# Substitutions in an antibody Fv against a PAAR repeat-containing protein

The target is a PAAR repeat-containing protein from Burkholderiaceae, possibly a single domain of it.

Target sequence (residues named without a prefix): MATMLAIKGNRTTTGGQVLEGDENFSDENGALAKDGGLASCGRCGHPGPMLGTAQGWGLTGATAAVKDNDIVACQCPRGVNRVIARSEYYDG

Starting Fv (heavy chain H: and light chain L:, each numbered sequentially): VH: EVQLVQSGAEVKKPGSSVKVSCKASGYTFTYSYIHWVRQAPGQGLEWIGEILVHYGITKYNQKFKDRATLTVDKSTSTAYMELSSLRSEDTAVYYCARSDFRSSELPFEVWGQGTLVTVSS VL: DIQMTQSPSSVSASVGDRVTITCKASQSIDDELAWYQQKPGKSPKLLIYKDSTLASGVPSRFSDSGSGTDFTLTISSLQPEDFATYFCQQYYSYPDTFGGGTKVEIK

Folding the sequences together gives this model.
């Protein structure tokens, strides 16, 4: 089953959002989030990098894209803040 | 197979520092948290802290914040824990352990064999 | 910090016995609890995580029940290889904390 990829503006499980997307992988449907891009956290208030795991995509700098449920490494306990992907893009 | 292999036992004097290594193999080192946990003789387990390998982001148990330093060397797939200002109470076996963040659950799935650090005068 | 209170501290039991070990958190940890087995001279081994999920290769005689603050590890039919010390761990909030351990001895 293919897994949806996140784009800039997608929400997170703590009420944050994806703050950054890859300008080289964007169109009117959105800019793809990439490993290391920042997302905010509605619980702790500190943004952190997304831990992108989409191996089928090589974005700018040969970085992975971000799947639905990938972790945002904000200041909350590990695994609390996760990306909620809503896009037209899929990993596999 | 996934393995964590730690450096050998150390005998230290009070006031000195120790640096324990934890070499990872069998998986992509950057897709993990490395935790450090210690166990004093006949005692339970105490979490020292963790490092998110890819970004070097650390969290520490407040008890150790001023004395513990967690680092990684990605080129050798090795994590390090340094504990300074050693006291006799720091005598323990020190373990590294891995959580794979591709999993949604993040338990400590793999543990190193442990490193005995003895602090005595 | 979330305090994990584990009981009993030790138990002597015979092969085939049902053994239960309890772990109580000082506040709700939802289901973010793991159990570890540690044999003498060895590092801990993950048994159960997320309250009820068996780690790979762990026999089905191991189970966990509970949620919130009260959790129970059960060994339904104790085997000779289950002689070990067992620890619970919460990973709901920093710092991670462990129960004090339960030593299971074969009578």
């Amino acid at each position: 089953m293919a897994t949806m990829l996140a784009i800039k503006g997608n929400r997170t499980t703590t009420g944050g959002q994806v703050l950054e997307g890859d300008e080289n992988f964007s169109d009117e449907n959105g800019a793809l989030a990439k490993d290391g891009g920042l997302a905010s956290c509605g619980r702790c208030g500190h943004p952190g990098p997304m831990l992108g795991t989409a191996q089928g995509w090589g974005l700018t700098g040969a970085t992975a894209a971000v799947k639905d449920n990938d972790i945002v490494a904000c200041q909350c306990p590990r695994g609390v803040n996760r990306v909620i992907a809503r896009s037209e893009y899929y990993d596999g | 197979e996934v393995q964590l292999v730690q450096s050998g036992a150390e005998v230290k004097k009070p006031g000195s520092s120790v640096k324990v290594s934890c070499k990872a193999s069998g998986y992509t080192f950057t897709y993990s948290y490395i935790h450090w946990v210690r166990q004093a003789p006949g005692q339970g387990l105490e979490w020292i802290g963790e490092i998110l390998v890819h970004y070097g982001i650390t969290k520490y148990n407040q008890k150790f914040k001023d004395r513990a330093t967690l680092t990684v060397d990605k080129s050798t797939s090795t994590a390090y824990m340094e504990l300074s200002s050693l006291r006799s109470e720091d005598t323990a076996v020190y373990y590294c352990a891995r959580s794979d963040f591709r999993s949604s659950e993040l338990p400590f799935e793999v543990w190193g064999q442990g490193t005995l650090v003895t602090v005595s005068s | 910090d979330i305090q994990m209170t584990q009981s009993p501290s030790s138990v002597s039991a015979s092969v085939g016995d049902r053994v239960t070990i309890t772990c109580k958190a000082s506040q709700s940890i939802d289901d973010e609890l793991a159990w570890y087995q540690q044999k003498p001279g060895k590092s801990p081994k993950l048994l159960i995580y997320k309250d009820s999920t068996l780690a790979s290769g762990v026999p089905s005689r191991f189970s966990d029940s509970g949620s919130g603050t009260d959790f129970t590890l059960t060994i339904s039919s104790l085997q000779p290889e289950d002689f070990a010390t067992y620890f619970c761990q919460q990973y709901y909030s920093y710092p991670d904390t462990f129960g004090g351990g339960t030593k299971v001895e074969i009578k």

Every structure and binding effect described here is a computational prediction, not a measurement.

## L:Asp96Arg

L:Asp96, in CDR-L3, forms a salt bridge with target Arg78. With arginine in its place, predicted affinity falls far below that of the starting design. The variant cannot be placed reliably on the target, so its contacts are unknown. The likely cause is that an attractive charge pair becomes a repulsive one.

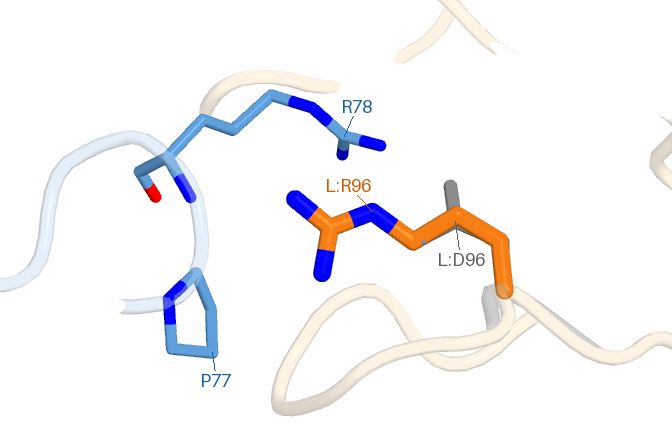
L:Asp96Arg overlaid on the earlier pose near Pro77 and Arg78, with the old side chain gray, the new one orange and target residues blue. Throughout, dashed lines are the polar contacts of just the one model drawn; the description keeps to bonds found in a majority of the models.

## H:Tyr55Phe

H:Tyr55, in CDR-H2, hydrogen-bonds to Asp35 and the Gly36 backbone while resting against Gly36, Pro49 and Leu51. Carrying phenylalanine, the binder is predicted to bind better, and the substitution is kept.

The ring loses both hydrogen bonds but retains its packing and adds Met50. Elsewhere, H:His54 settles against Asp35, H:Ser103 gains a backbone hydrogen bond to Arg82, and H:Leu106 leaves Ile71. Burying a hydroxyl means stripping away its water, and these hydrogen bonds may not have repaid that cost.

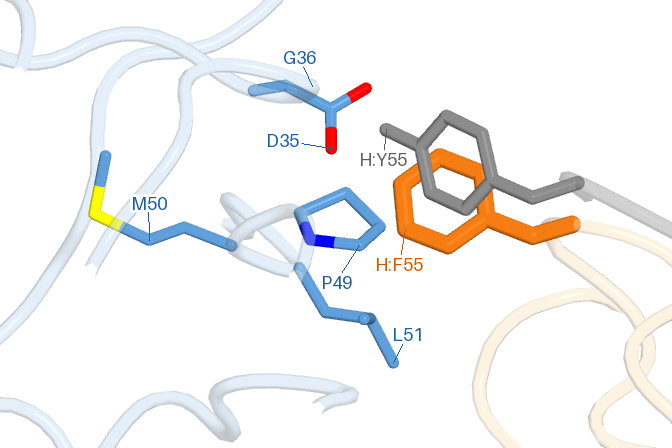
H:Tyr55Phe with target Asp35, Gly36, Pro49, Met50 and Leu51.

## H:Ile57Val

H:Ile57, in CDR-H2, only grazes Pro49 and Ala73. Shortening it to valine weakens predicted binding, so isoleucine stays. Valine makes no lasting contact with the target, which suggests that even a light nonpolar touch contributes.

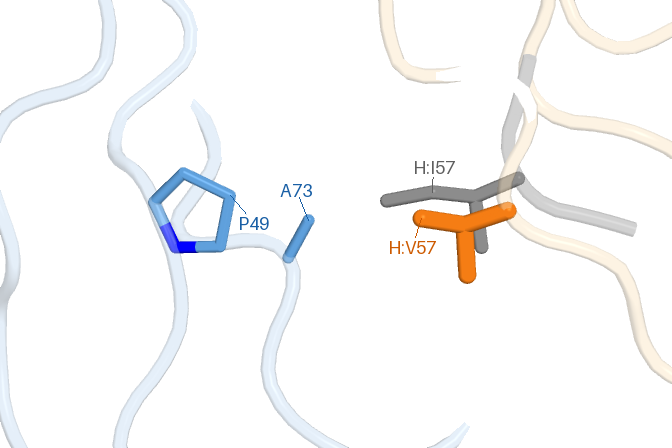
H:Ile57Val with target Pro49 and Ala73.

## L:Tyr92Lys + L:Ser93Asp

L:Tyr92 and L:Ser93, in CDR-L3, both brush Pro77. The computed verdict on replacing them with lysine and aspartate is beneficial, and both are carried forward. The new residues touch Pro77 just as lightly, so the contacts do not explain the gain, and neither can be credited alone.

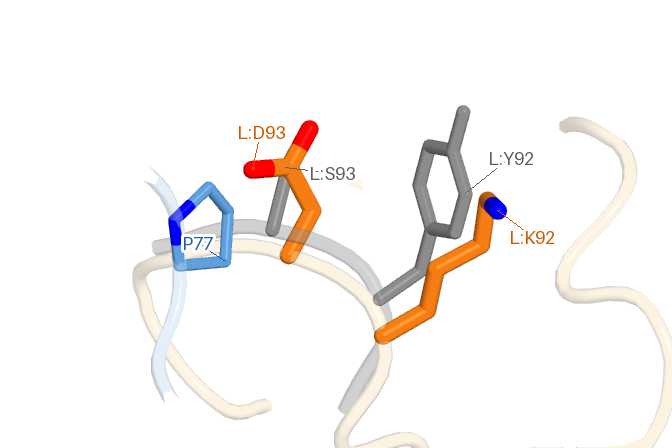
L:Tyr92Lys + L:Ser93Asp with target Pro77.

## L:Asp96Ser

Small, neutral serine replaces L:Asp96, the light chain's salt-bridge partner for Arg78. The variant is predicted to underperform the best design so far by a wide margin, and no dependable binding geometry emerges. Since serine and arginine both fare badly, losing the negative charge is probably damaging even without added repulsion.

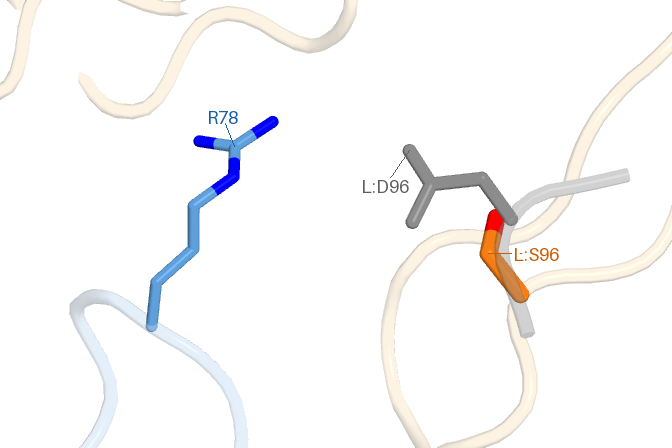
L:Asp96Ser with target Arg78.

## H:Leu52Met

H:Leu52, in CDR-H2, lies against target Leu51. Methionine here is a predicted wash and is not kept. It meets the same Leu51, while H:Tyr31 gains contact with Thr53. Either hydrophobic side chain seems adequate.

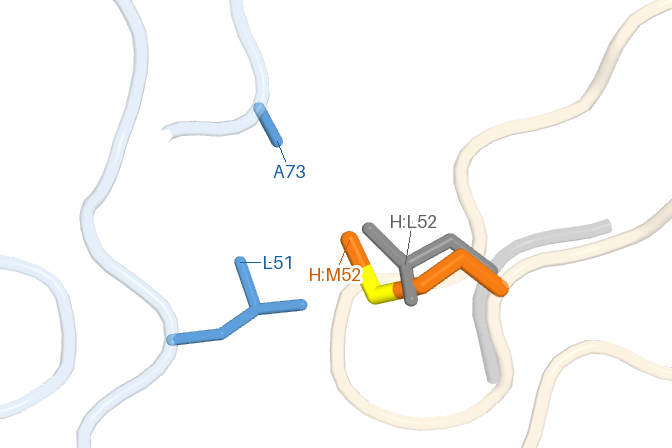
H:Leu52Met with target Leu51 and Ala73.

## H:Phe101Val

H:Phe101, in CDR-H3, contacts Leu51 and Thr53. In silico, the valine variant's affinity improves greatly, making it the best design so far.

Valine keeps Leu51 and trades Thr53 for Ile71, while H:Tyr31 now packs against both Leu51 and Thr53. The compact, branched side chain probably fits the nonpolar Leu51 and Ile71 surface better and leaves room for H:Tyr31 to close in.

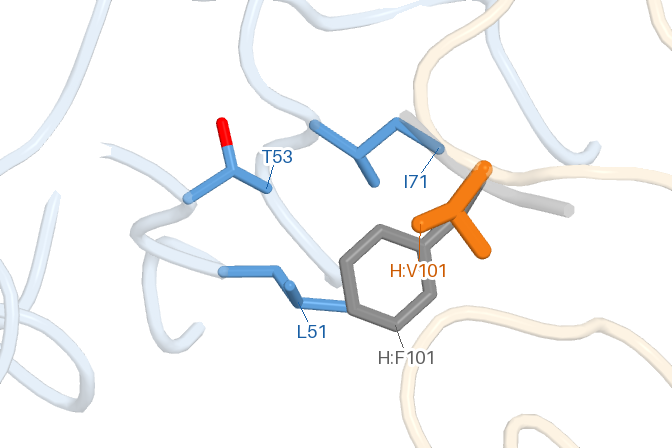
H:Phe101Val with target Leu51, Thr53 and Ile71.

## H:Glu50Val + H:Arg102Lys

H:Glu50, in CDR-H2, forms a salt bridge with Arg78, and H:Arg102, in CDR-H3, leans on Thr53. Carrying valine and lysine at these positions, the binder is expected to bind far worse than the best design so far.

Neither new residue holds a contact, the binder shifts on the target, and L:Tyr94 stops packing against Arg78. The lost salt bridge is a plausible cause, though the lysine may contribute too.

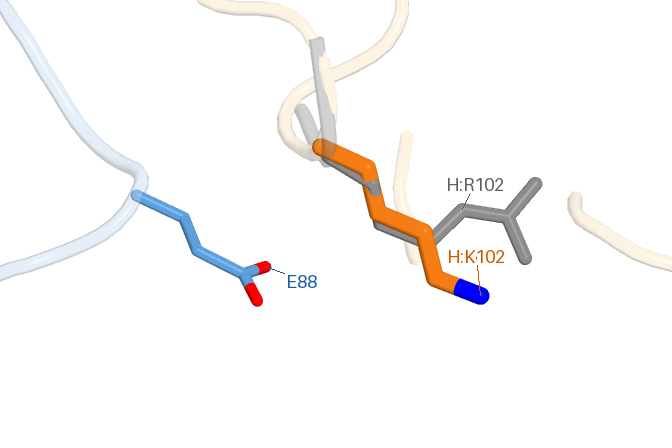
H:Arg102Lys with target Glu88, the earlier binder overlaid on the new pose.

## H:Glu50Asp + H:Phe55Ile

This pair shortens the acid facing Arg78 and removes the ring covering Gly36, Pro49, Met50 and Leu51. It severely impairs predicted binding and is dropped.

H:Asp50 keeps the salt bridge, but H:Ile55 merely skims Pro49 and Ala73. H:Tyr31 also loses Leu51, and L:Tyr94 loses its hydrogen bond to the Arg78 backbone. The missing ring is the more obvious suspect, but the effects are not separated.

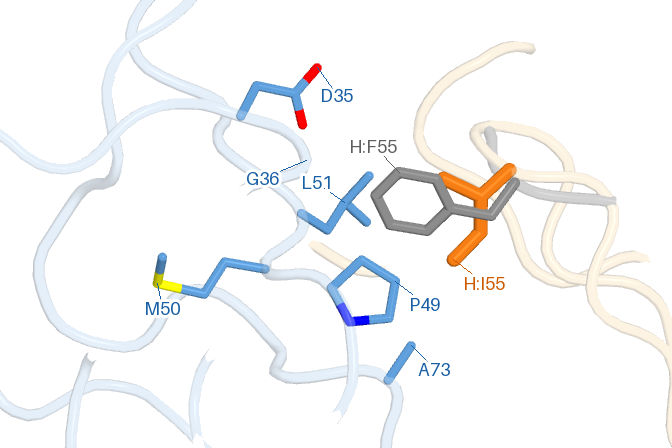
H:Phe55Ile with target Asp35, Gly36, Pro49, Met50, Leu51 and Ala73.

## H:Ser103Gly

H:Ser103, in CDR-H3, hydrogen-bonds to Arg82 through its backbone. The change to glycine is computed to be inconsequential, and serine stays. The bond persists, as one might expect of an interaction that needs no side chain.

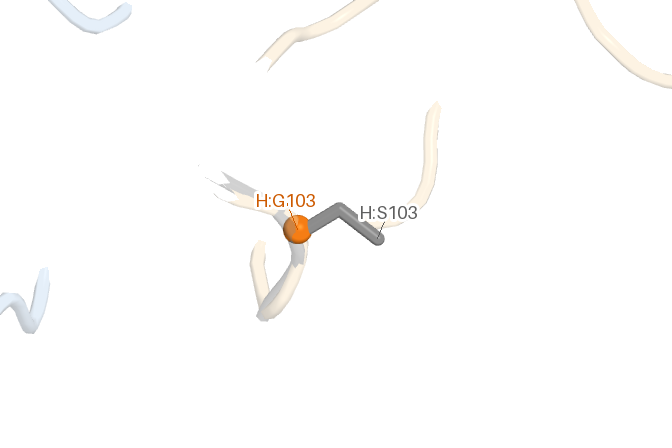
H:Ser103Gly, with no target residue near enough to draw.

## H:Tyr33Phe

H:Tyr33, in CDR-H1, rests against Ile71 and Arg78. The phenylalanine variant matches the best design so far in predicted binding and is not adopted. Both contacts survive, suggesting that the ring matters more than the hydroxyl.

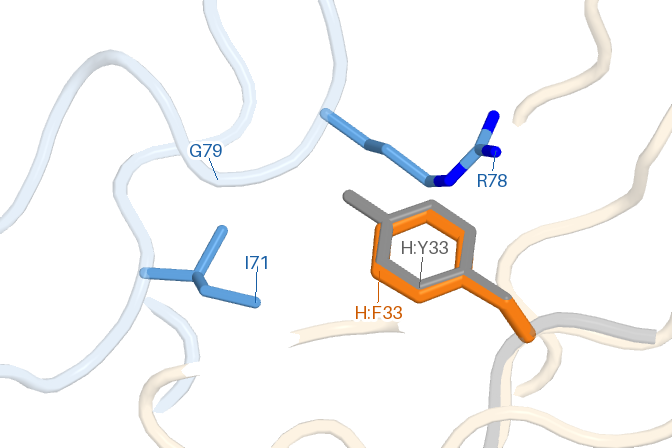
H:Tyr33Phe with target Ile71, Arg78 and Gly79.

## H:Phe55Val

H:Phe55 spans Gly36, Pro49, Met50 and Leu51. Valine here brings a large predicted impairment. It reaches only Leu51, and H:Tyr31 loses that residue, although H:Glu50 adds packing against Arg78. The side chain that suits H:101 appears too small for this broader patch, so phenylalanine stays.

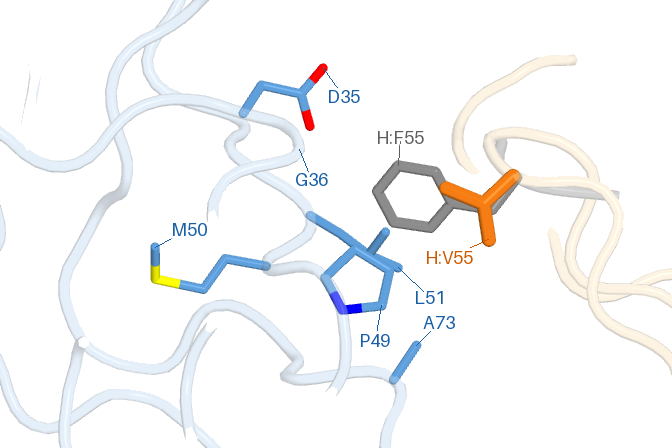
H:Phe55Val with target Asp35, Gly36, Pro49, Met50, Leu51 and Ala73.

## H:Tyr33Gln + H:Lys59Ile

H:Tyr33 lies against Ile71 and Arg78, while H:Lys59, in CDR-H2, just reaches Cys74 and Gln75. With glutamine and isoleucine in their places, modelled affinity declines steeply from the best design so far.

Neither replacement engages the target consistently, though H:Ile57 settles onto Pro49. Losing the ring probably matters more, given its closer contacts, but neither substitution is tested alone.

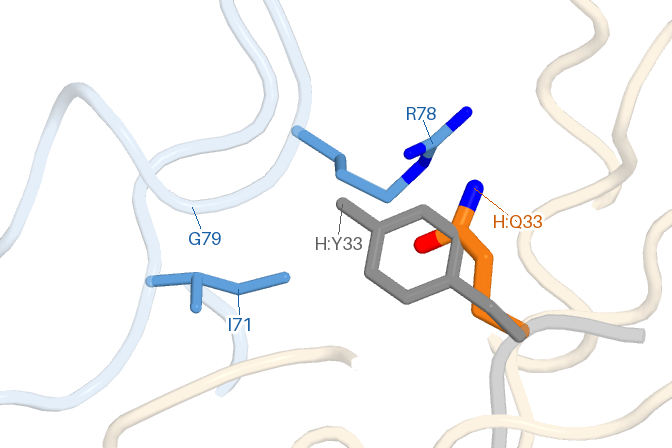
H:Tyr33Gln with target Ile71, Arg78 and Gly79.

## H:Phe108Met + L:Lys92Tyr

H:Phe108, in CDR-H3, grazes Arg78, and L:Lys92 grazes Pro77. Carrying methionine and the original tyrosine, the binder is predicted to bind like the best design so far, which is retained.

H:Met108 has no persistent contact, and L:Tyr92 still brushes Pro77. This hints that L:Asp93 supplied the earlier light-chain gain, although the present substitutions could be offsetting each other.

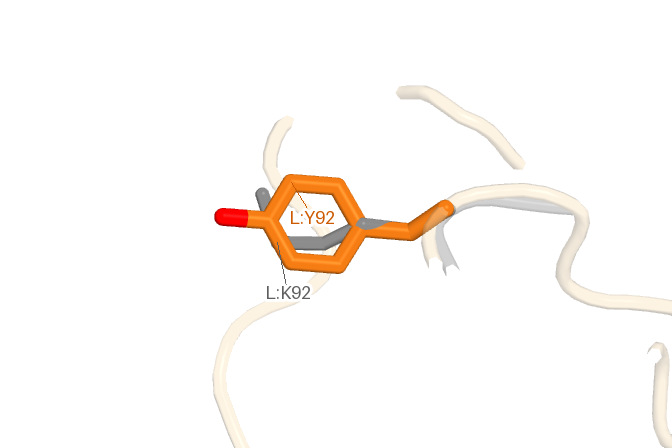
L:Lys92Tyr, with no target residue near enough to draw.

## H:Glu50Tyr

Tyrosine replaces H:Glu50, the heavy chain's salt-bridge partner for Arg78. This impairs predicted binding, so glutamate stays. The ring does lie against Arg78, but that contact apparently cannot make up for the lost charge pairing.

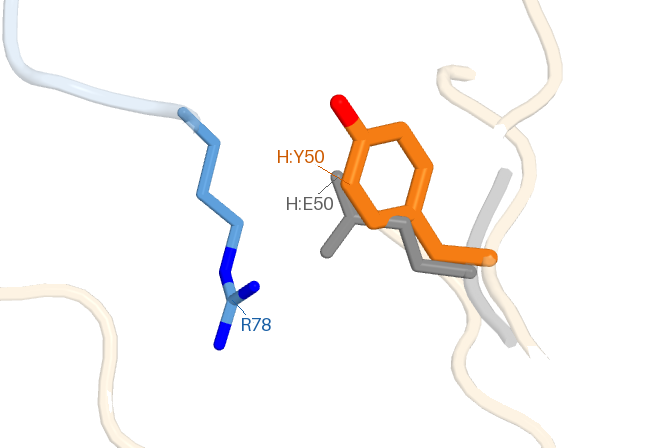
H:Glu50Tyr with target Arg78.

## L:Tyr94Val

L:Tyr94, in CDR-L3, contacts Pro77 and Arg78 and hydrogen-bonds to the Arg78 backbone. The computed verdict on valine is neutral, and tyrosine stays.

Valine keeps only Pro77. However, H:Glu50 gains packing against Arg78, H:Ile57 meets Pro49, and H:Lys59 hydrogen-bonds to the Cys76 backbone. These adjustments may balance the loss.

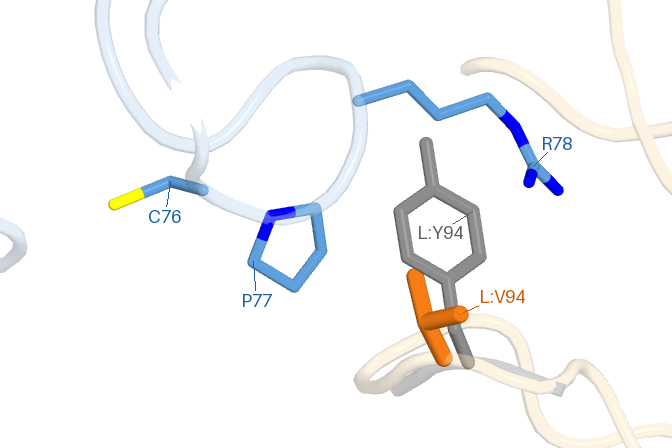
L:Tyr94Val with target Cys76, Pro77 and Arg78.

## H:Val101Met

H:Val101 sits against Leu51 and Ile71. The methionine variant falls far short of the best design so far in predicted binding. It touches the same residues, so contacts alone do not explain the drop. With phenylalanine also inferior, the site seems to prefer a compact side chain.

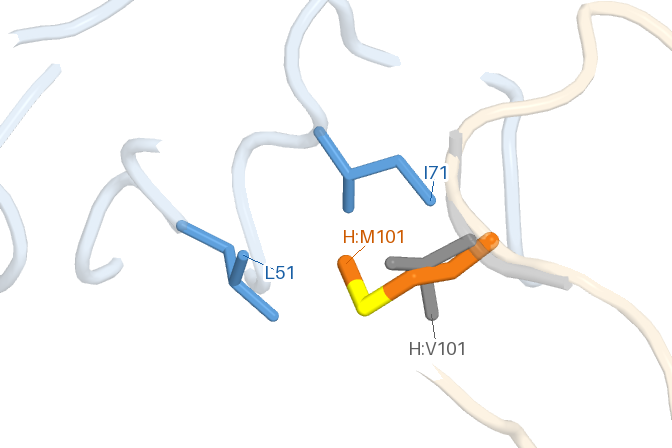
H:Val101Met with target Leu51 and Ile71.

## H:Ser104Asp

H:Ser104, in CDR-H3, makes glancing contact with Asn69 and Arg82. Aspartate is a predicted wash and is not kept. It forms a hydrogen bond to Asn69 and a backbone hydrogen bond to Arg82, but the cost of pulling a carboxylate partly out of water may cancel the benefit.

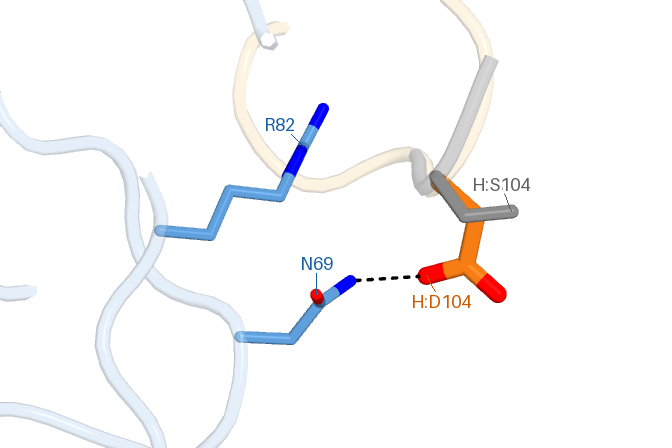
H:Ser104Asp with target Asn69 and Arg82.

## The best design overall

The best design carries H:Tyr55Phe + H:Phe101Val + L:Tyr92Lys + L:Ser93Asp. It is predicted to bind far better than the start, and its interface is modelled with confidence.

Final sequence: VH: EVQLVQSGAEVKKPGSSVKVSCKASGYTFTYSYIHWVRQAPGQGLEWIGEILVHFGITKYNQKFKDRATLTVDKSTSTAYMELSSLRSEDTAVYYCARSDVRSSELPFEVWGQGTLVTVSS VL: DIQMTQSPSSVSASVGDRVTITCKASQSIDDELAWYQQKPGKSPKLLIYKDSTLASGVPSRFSDSGSGTDFTLTISSLQPEDFATYFCQQYKDYPDTFGGGTKVEIK

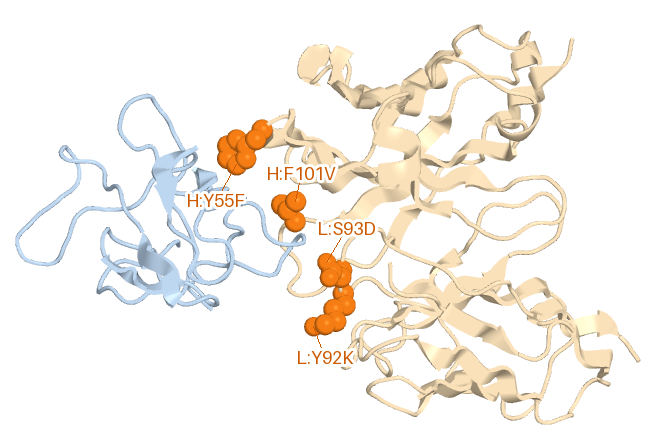
The final complex, with the target pale blue, the binder pale orange and side chains that differ from the start as orange spheres.

## What this target wants from a binder

The predictions favor surrounding target Arg78 with acids and rings. L:Asp96 and H:Glu50 supply salt bridges, and either tyrosine or phenylalanine at H:33 spans Arg78 and Ile71. H:His35, H:Leu106 and L:Tyr94 complete the packing, though the last tolerates valine.

Around target Leu51, they favor nonpolar side chains sized to each site: phenylalanine at H:55, compact valine at H:101, and leucine or methionine at H:52. Nearby, isoleucine is preferred to valine at H:57. H:Tyr31 and H:His54 also touch Leu51 and hydrogen-bond to Gln55 and Asp35, respectively.

The predictions argue against removing either acid, putting a smaller aliphatic residue at H:55 or enlarging H:101, and probably against losing the ring at H:33. Extra hydrogen bonds from H:55 or H:104 bring no predicted advantage, so charge pairing and close nonpolar fit appear to deserve priority.